Target, a DUF1697 domain-containing protein from Sphingobacterium: MKDLREAILLAGYTNVCTYIQSGNIVLNAASTPIEVEKKIRQIIKETFGLEIKVFAKSNKDLKSILKDIPPRPPIEANRLFITVLDKTPSKELVTLLSEREFSPEWYFIKNKILYFYLPNGVSKAKLSNAFFERTLQVNATGRNLNTINALIQLSDNG

Starting design, an 88-residue minibinder: MRYILQYRPLTQKELERQILKRLRKLKNKKISKKEREKLKRHLKTKFRVYKRLLLRKGKKDVDYEFFDKDYDDFEEAEETFIKIARAQ

The binder's first strand lies between two target strands, pairing with G23 to A29 on one side and K53 to N59 on the other. Two binder helices sit against the target's E46 to E51. All structures and changes in binding described here are computed, not measured.

Q18, in the binder's first helix, touches target E51 and hydrogen-bonds to its backbone. How does Q18M change binding?

Result: It erodes predicted binding, so the starting design remains the working design. Methionine touches target L50 and E51, but cannot make the hydrogen bond, and the added contact apparently does not make up for it here.

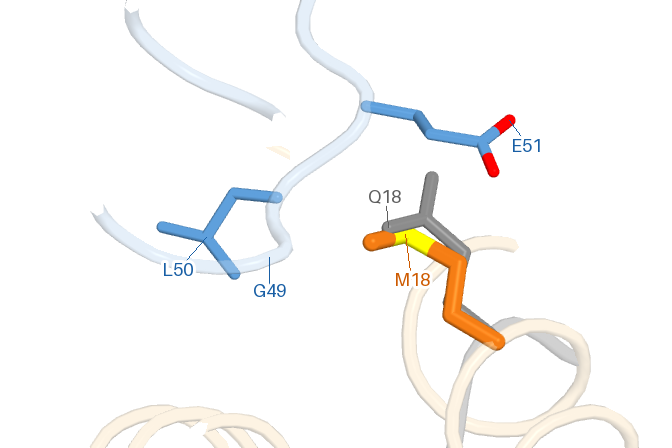
Q18M beside target G49, L50 and E51, with the old side chain gray, the new one orange and target residues blue. In every panel, a dashed line is a polar contact in that particular model; some don't hold up in repeat predictions, and the text doesn't count them.

Binder I4, on the strand, rests against target L62, L151 and S155. Is the I4A variant a weaker or stronger partner?

Result: Weaker, the prediction suggests, and it is dropped. Alanine keeps the backbone pairing with target K57 but reaches only L151, probably leaving a hydrophobic patch underfilled. Binder R2 also loses its backbone bond to target N59.

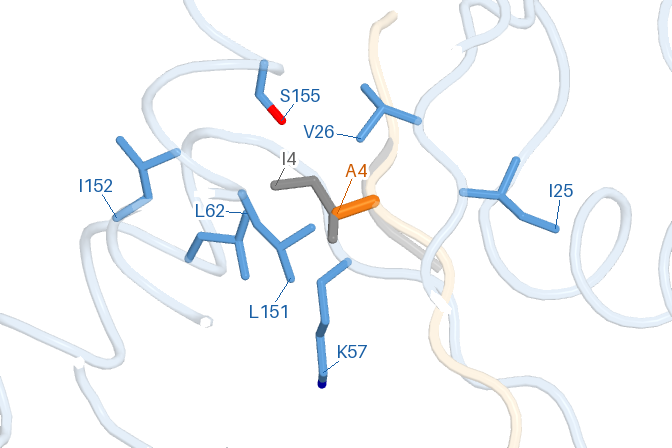
I4A near target L62, L151 and S155.

Binder L5, mid-strand, nestles among target I25, L27, V36, I40, V54 and A56. What happens to binding with L5Q?

Result: Predicted binding deteriorates sharply, and the substitution is discarded. The binder can no longer be placed reliably, so there are no new contacts to describe. A polar amide would likely find few hydrogen-bond partners in so oily a pocket.

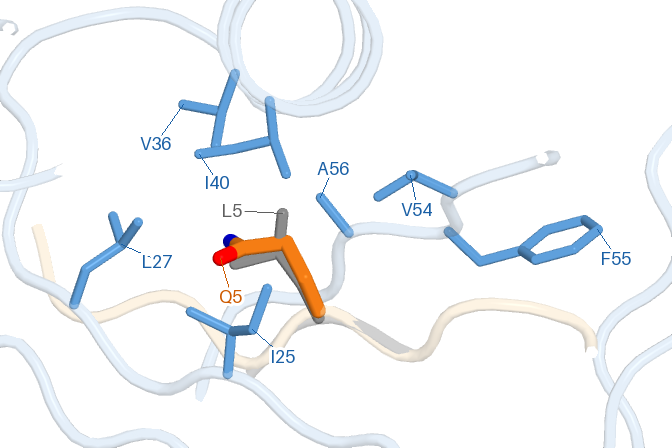
L5Q among target I25, L27, V36, I40, V54 and A56.

Binder R22, in the first helix, grazes target G49, and T45, in the second, grazes target F48. If my budget covers only improvements, does R22T with T45V qualify?

Result: It qualifies; predicted binding goes up, and both substitutions enter the working design. T22 makes no lasting target contact, while V45 settles against F48 and binder K46 now touches target G49 and L50. Trading a hydroxyl for a methyl plausibly suits the aromatic ring, but neither substitution is tested alone, so the credit cannot be assigned.

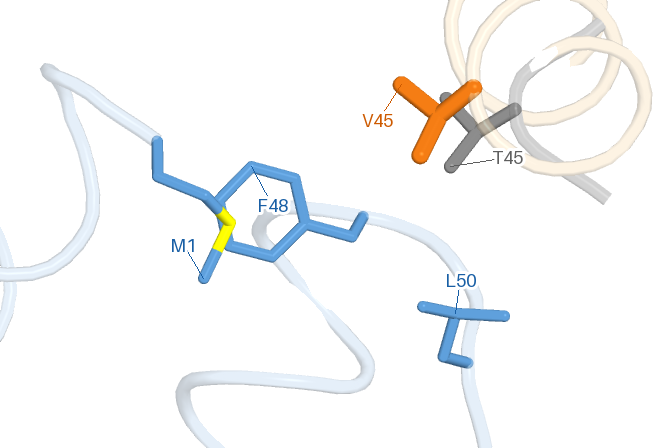
T45V near target F48 and L50.

Binder L15, in the first helix, only brushes target L50. How does L15F change binding?

Result: It erodes predicted binding and is left out. Phenylalanine makes fuller contact with L50, so the contacts do not explain the decline.

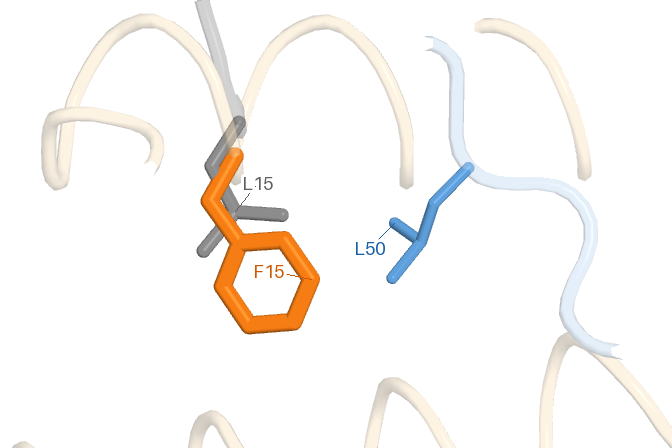
L15F beside target L50.

Binder Y7, at the end of the strand, lies against target G23, I25 and I52. Does Y7L make a weaker or stronger partner?

Result: Stronger, by prediction, and Y7L joins the working design. Leucine keeps the backbone pairing with target G23 and still touches G23 and I25, but exchanges I52 for I44 and V54. A compact, branched side chain may fit this hydrophobic recess better than a long ring tipped with a hydroxyl.

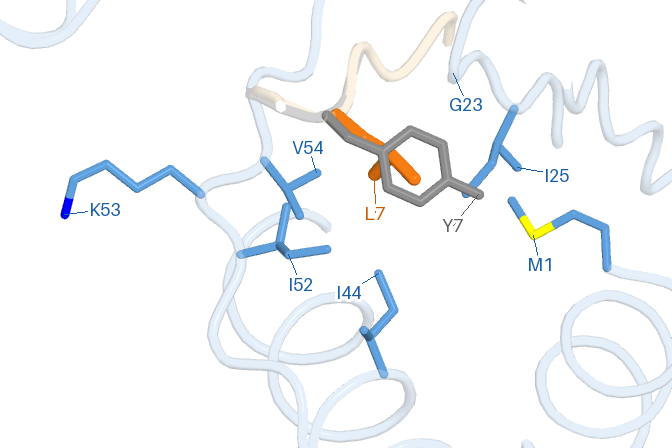
Y7L among target G23, I25, I44, I52 and V54.

Binder I4 now touches target L62, L151, I152 and S155, while L7 touches G23, I25, I44 and V54. What happens when the binder carries both I4Q and L7H?

Result: Binding is expected to deteriorate sharply, so neither is kept. Q4 hydrogen-bonds to target S155 and the L151 backbone but loses I152. H7 touches only G23 and I52, and its backbone bonds to target G23 and R143 are gone. Polar groups probably suit these hydrophobic sites poorly, though either substitution could account for most of the loss.

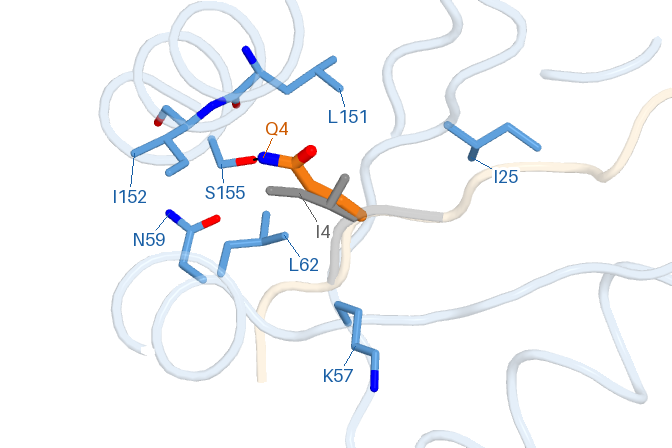
I4Q near target L62, L151, I152 and S155.

Binder R56, in the second helix, has no lasting contact with the target. If I can pay only for better binding, does R56A qualify?

Result: It doesn't; predicted binding is about flat, and R56 stays. Alanine makes no lasting contact either, as expected away from the interface.

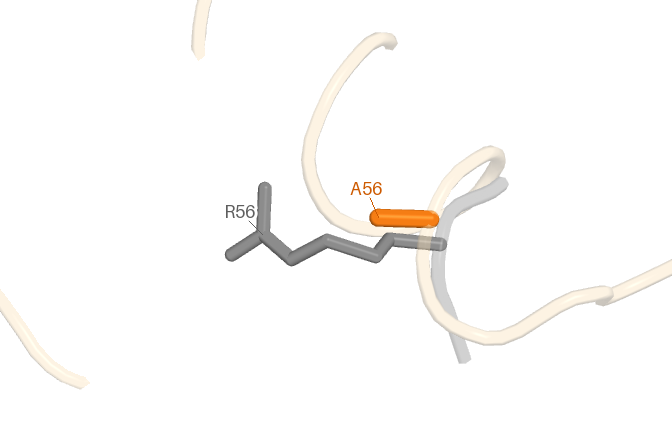
R56A, with no target residue close enough to draw.

Binder P9, in the loop after the strand, skims target T141. What does P9S do to binding?

Result: It leaves predicted binding roughly as is and is not adopted. Serine loses that faint contact, while binder R8 picks up target N139. Proline's rigid ring seems to matter little here.

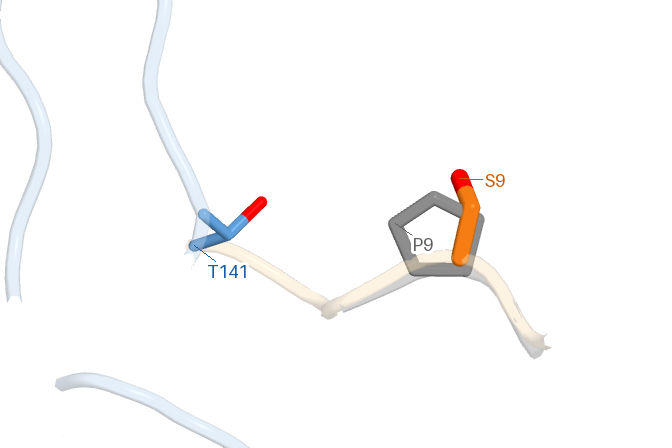
P9S near target T141.

On the strand, binder Q6 touches target T141 and R143, and L7 fills the recess by I25, I44 and V54. Is a variant with Q6K and L7R a weaker or stronger partner?

Result: Weaker, the calculation indicates, and both are set aside. K6 gains a hydrogen bond to the target G142 backbone but brings a positive charge close to R143. R7 lies among target I25, I44 and I52 and hydrogen-bonds to the G23 backbone, but the main-chain bonds to G23 and R143 are lost. Charge repulsion, a charge in hydrophobic surroundings, or both may be responsible.

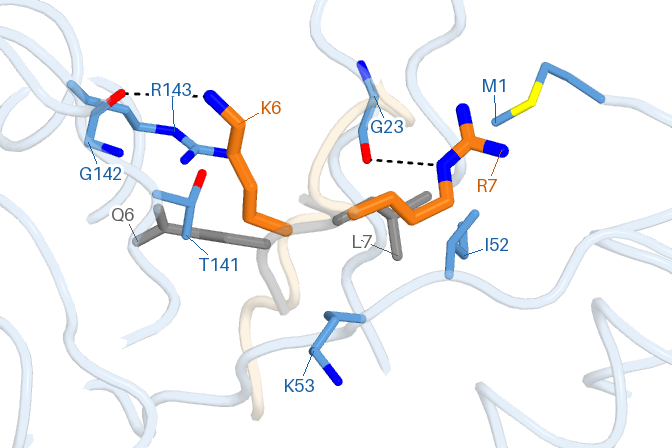
Q6K and L7R near target G23, I52, T141, G142 and R143.

Binder Q18 still touches target E51 and hydrogen-bonds to its backbone. What happens with Q18M in the present working design?

Result: Predicted binding stays about level, and Q18 is retained. Methionine again trades the hydrogen bond for contact with target L50, and binder K21 loses its salt bridge to E51. The contacts do not explain why the earlier penalty is absent, but methionine helps in neither setting.

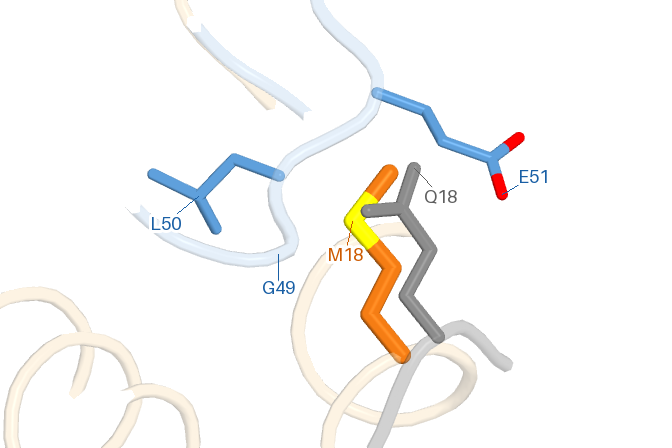
Q18M in the working design, beside target G49, L50 and E51.

Binder R8, just past the strand, touches target K53 and T141 and forms a salt bridge with E133. On a budget reserved for improvements, does R8T qualify?

Result: It doesn't; predicted binding goes down, and R8 stays. Threonine keeps the backbone pairing with K53 and hydrogen-bonds to T141. Being short and neutral, it cannot bridge to E133, which is the likely cost.

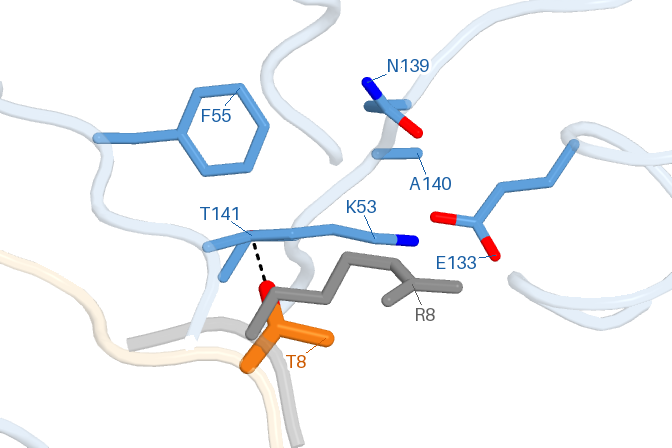
R8T near target K53, E133 and T141.

Binder M1 opens the strand, pairing with the target A29 backbone and touching S58. How does M1K change binding?

Result: It leaves predicted binding much as it is, and the working design stands. Lysine loses S58 but preserves the pairing, suggesting that the side chain contributes little.

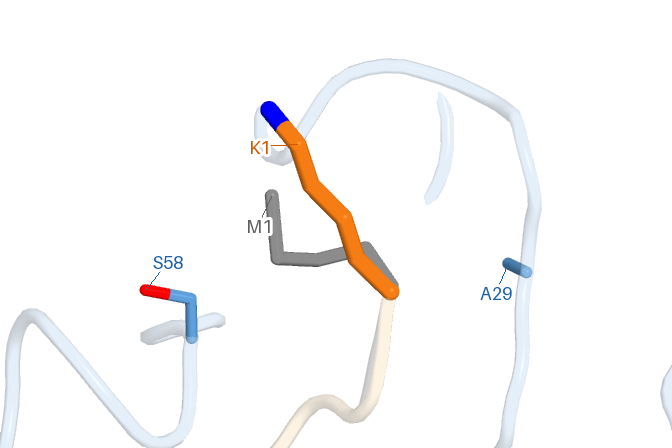
M1K beside target A29 and S58.

Binder R8 bridges to target E133, while K46, in the second helix, touches target G49 and L50 and hydrogen-bonds to the G49 backbone. Do R8V and K46Y together make a weaker or stronger partner?

Result: Much weaker, as modelled, and neither is carried forward. V8 touches target K53, F55 and T141 but gives up the salt bridge, and binder Q6 and L7 lose their hold on target R143. Y46 keeps the same contacts as lysine. The missing salt bridge is a plausible cause, in line with R8T, but tyrosine's share is unknown.

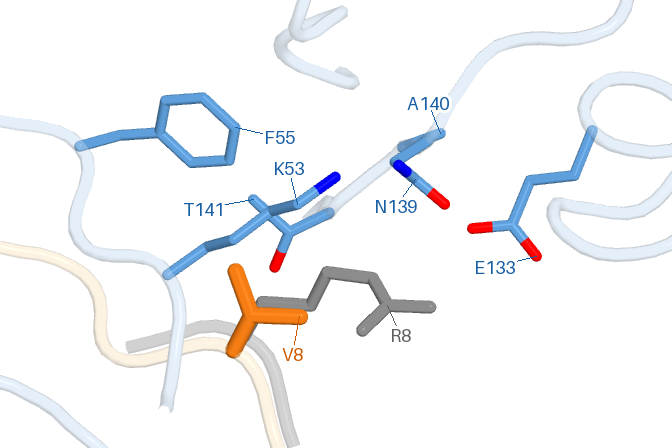
R8V near target K53, F55, E133 and T141.

Binder K46 still lies against target G49 and L50, hydrogen-bonded to the G49 backbone. What happens with K46Q alone?

Result: Predicted binding improves, and K46Q enters the working design. Glutamine keeps the hydrogen bond but no longer rests against G49 and L50. A neutral donor evidently can serve here, though the contacts do not explain the gain.

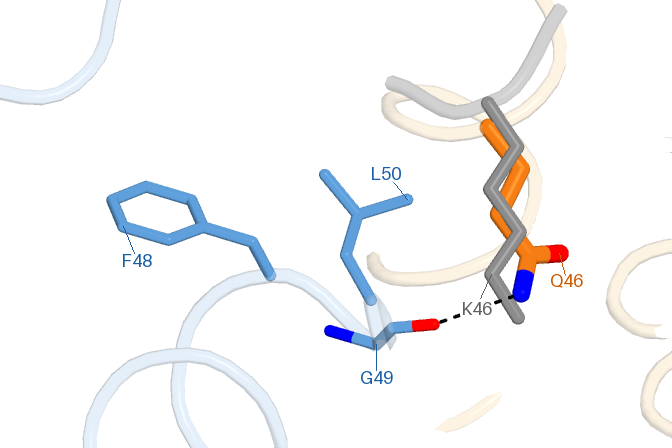
K46Q near target F48, G49 and L50.

The best design overall carries Y7L, R22T, T45V and K46Q. It is predicted to bind far better than the starting design, with a confidently modelled interface.

Final design: MRYILQLRPLTQKELERQILKTLRKLKNKKISKKEREKLKRHLKVQFRVYKRLLLRKGKKDVDYEFFDKDYDDFEEAEETFIKIARAQ

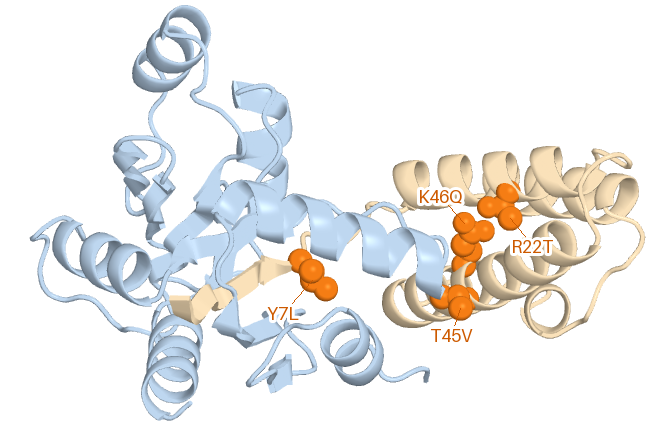
The final complex, with the target pale blue, the binder pale orange and the side chains that differ from the start as orange spheres.

For this target, the predictions favor a binder strand that pairs on both edges and carries branched hydrophobic side chains: isoleucine at 4 against target L62, L151 and I152, leucine at 5 in the pocket around I25, L27 and V36, and leucine rather than tyrosine at 7, by I44 and V54. They also favor arginine at 8, reaching target E133.

On the binder helices, the predictions favor glutamine at 46, hydrogen-bonded to target G49, and valine at 45 beside F48, though the valine is tested only with R22T. Glutamine at 18 does at least as well as methionine. Positions 1, 9 and 56 tolerate the substitutions tried.

The predictions argue against glutamine at 5, alanine at 4, phenylalanine at 15 and losing the salt bridge at 8. Polar or charged side chains at 4 and 7, and lysine at 6 beside target R143, also look unfavorable, although that evidence comes only from paired substitutions.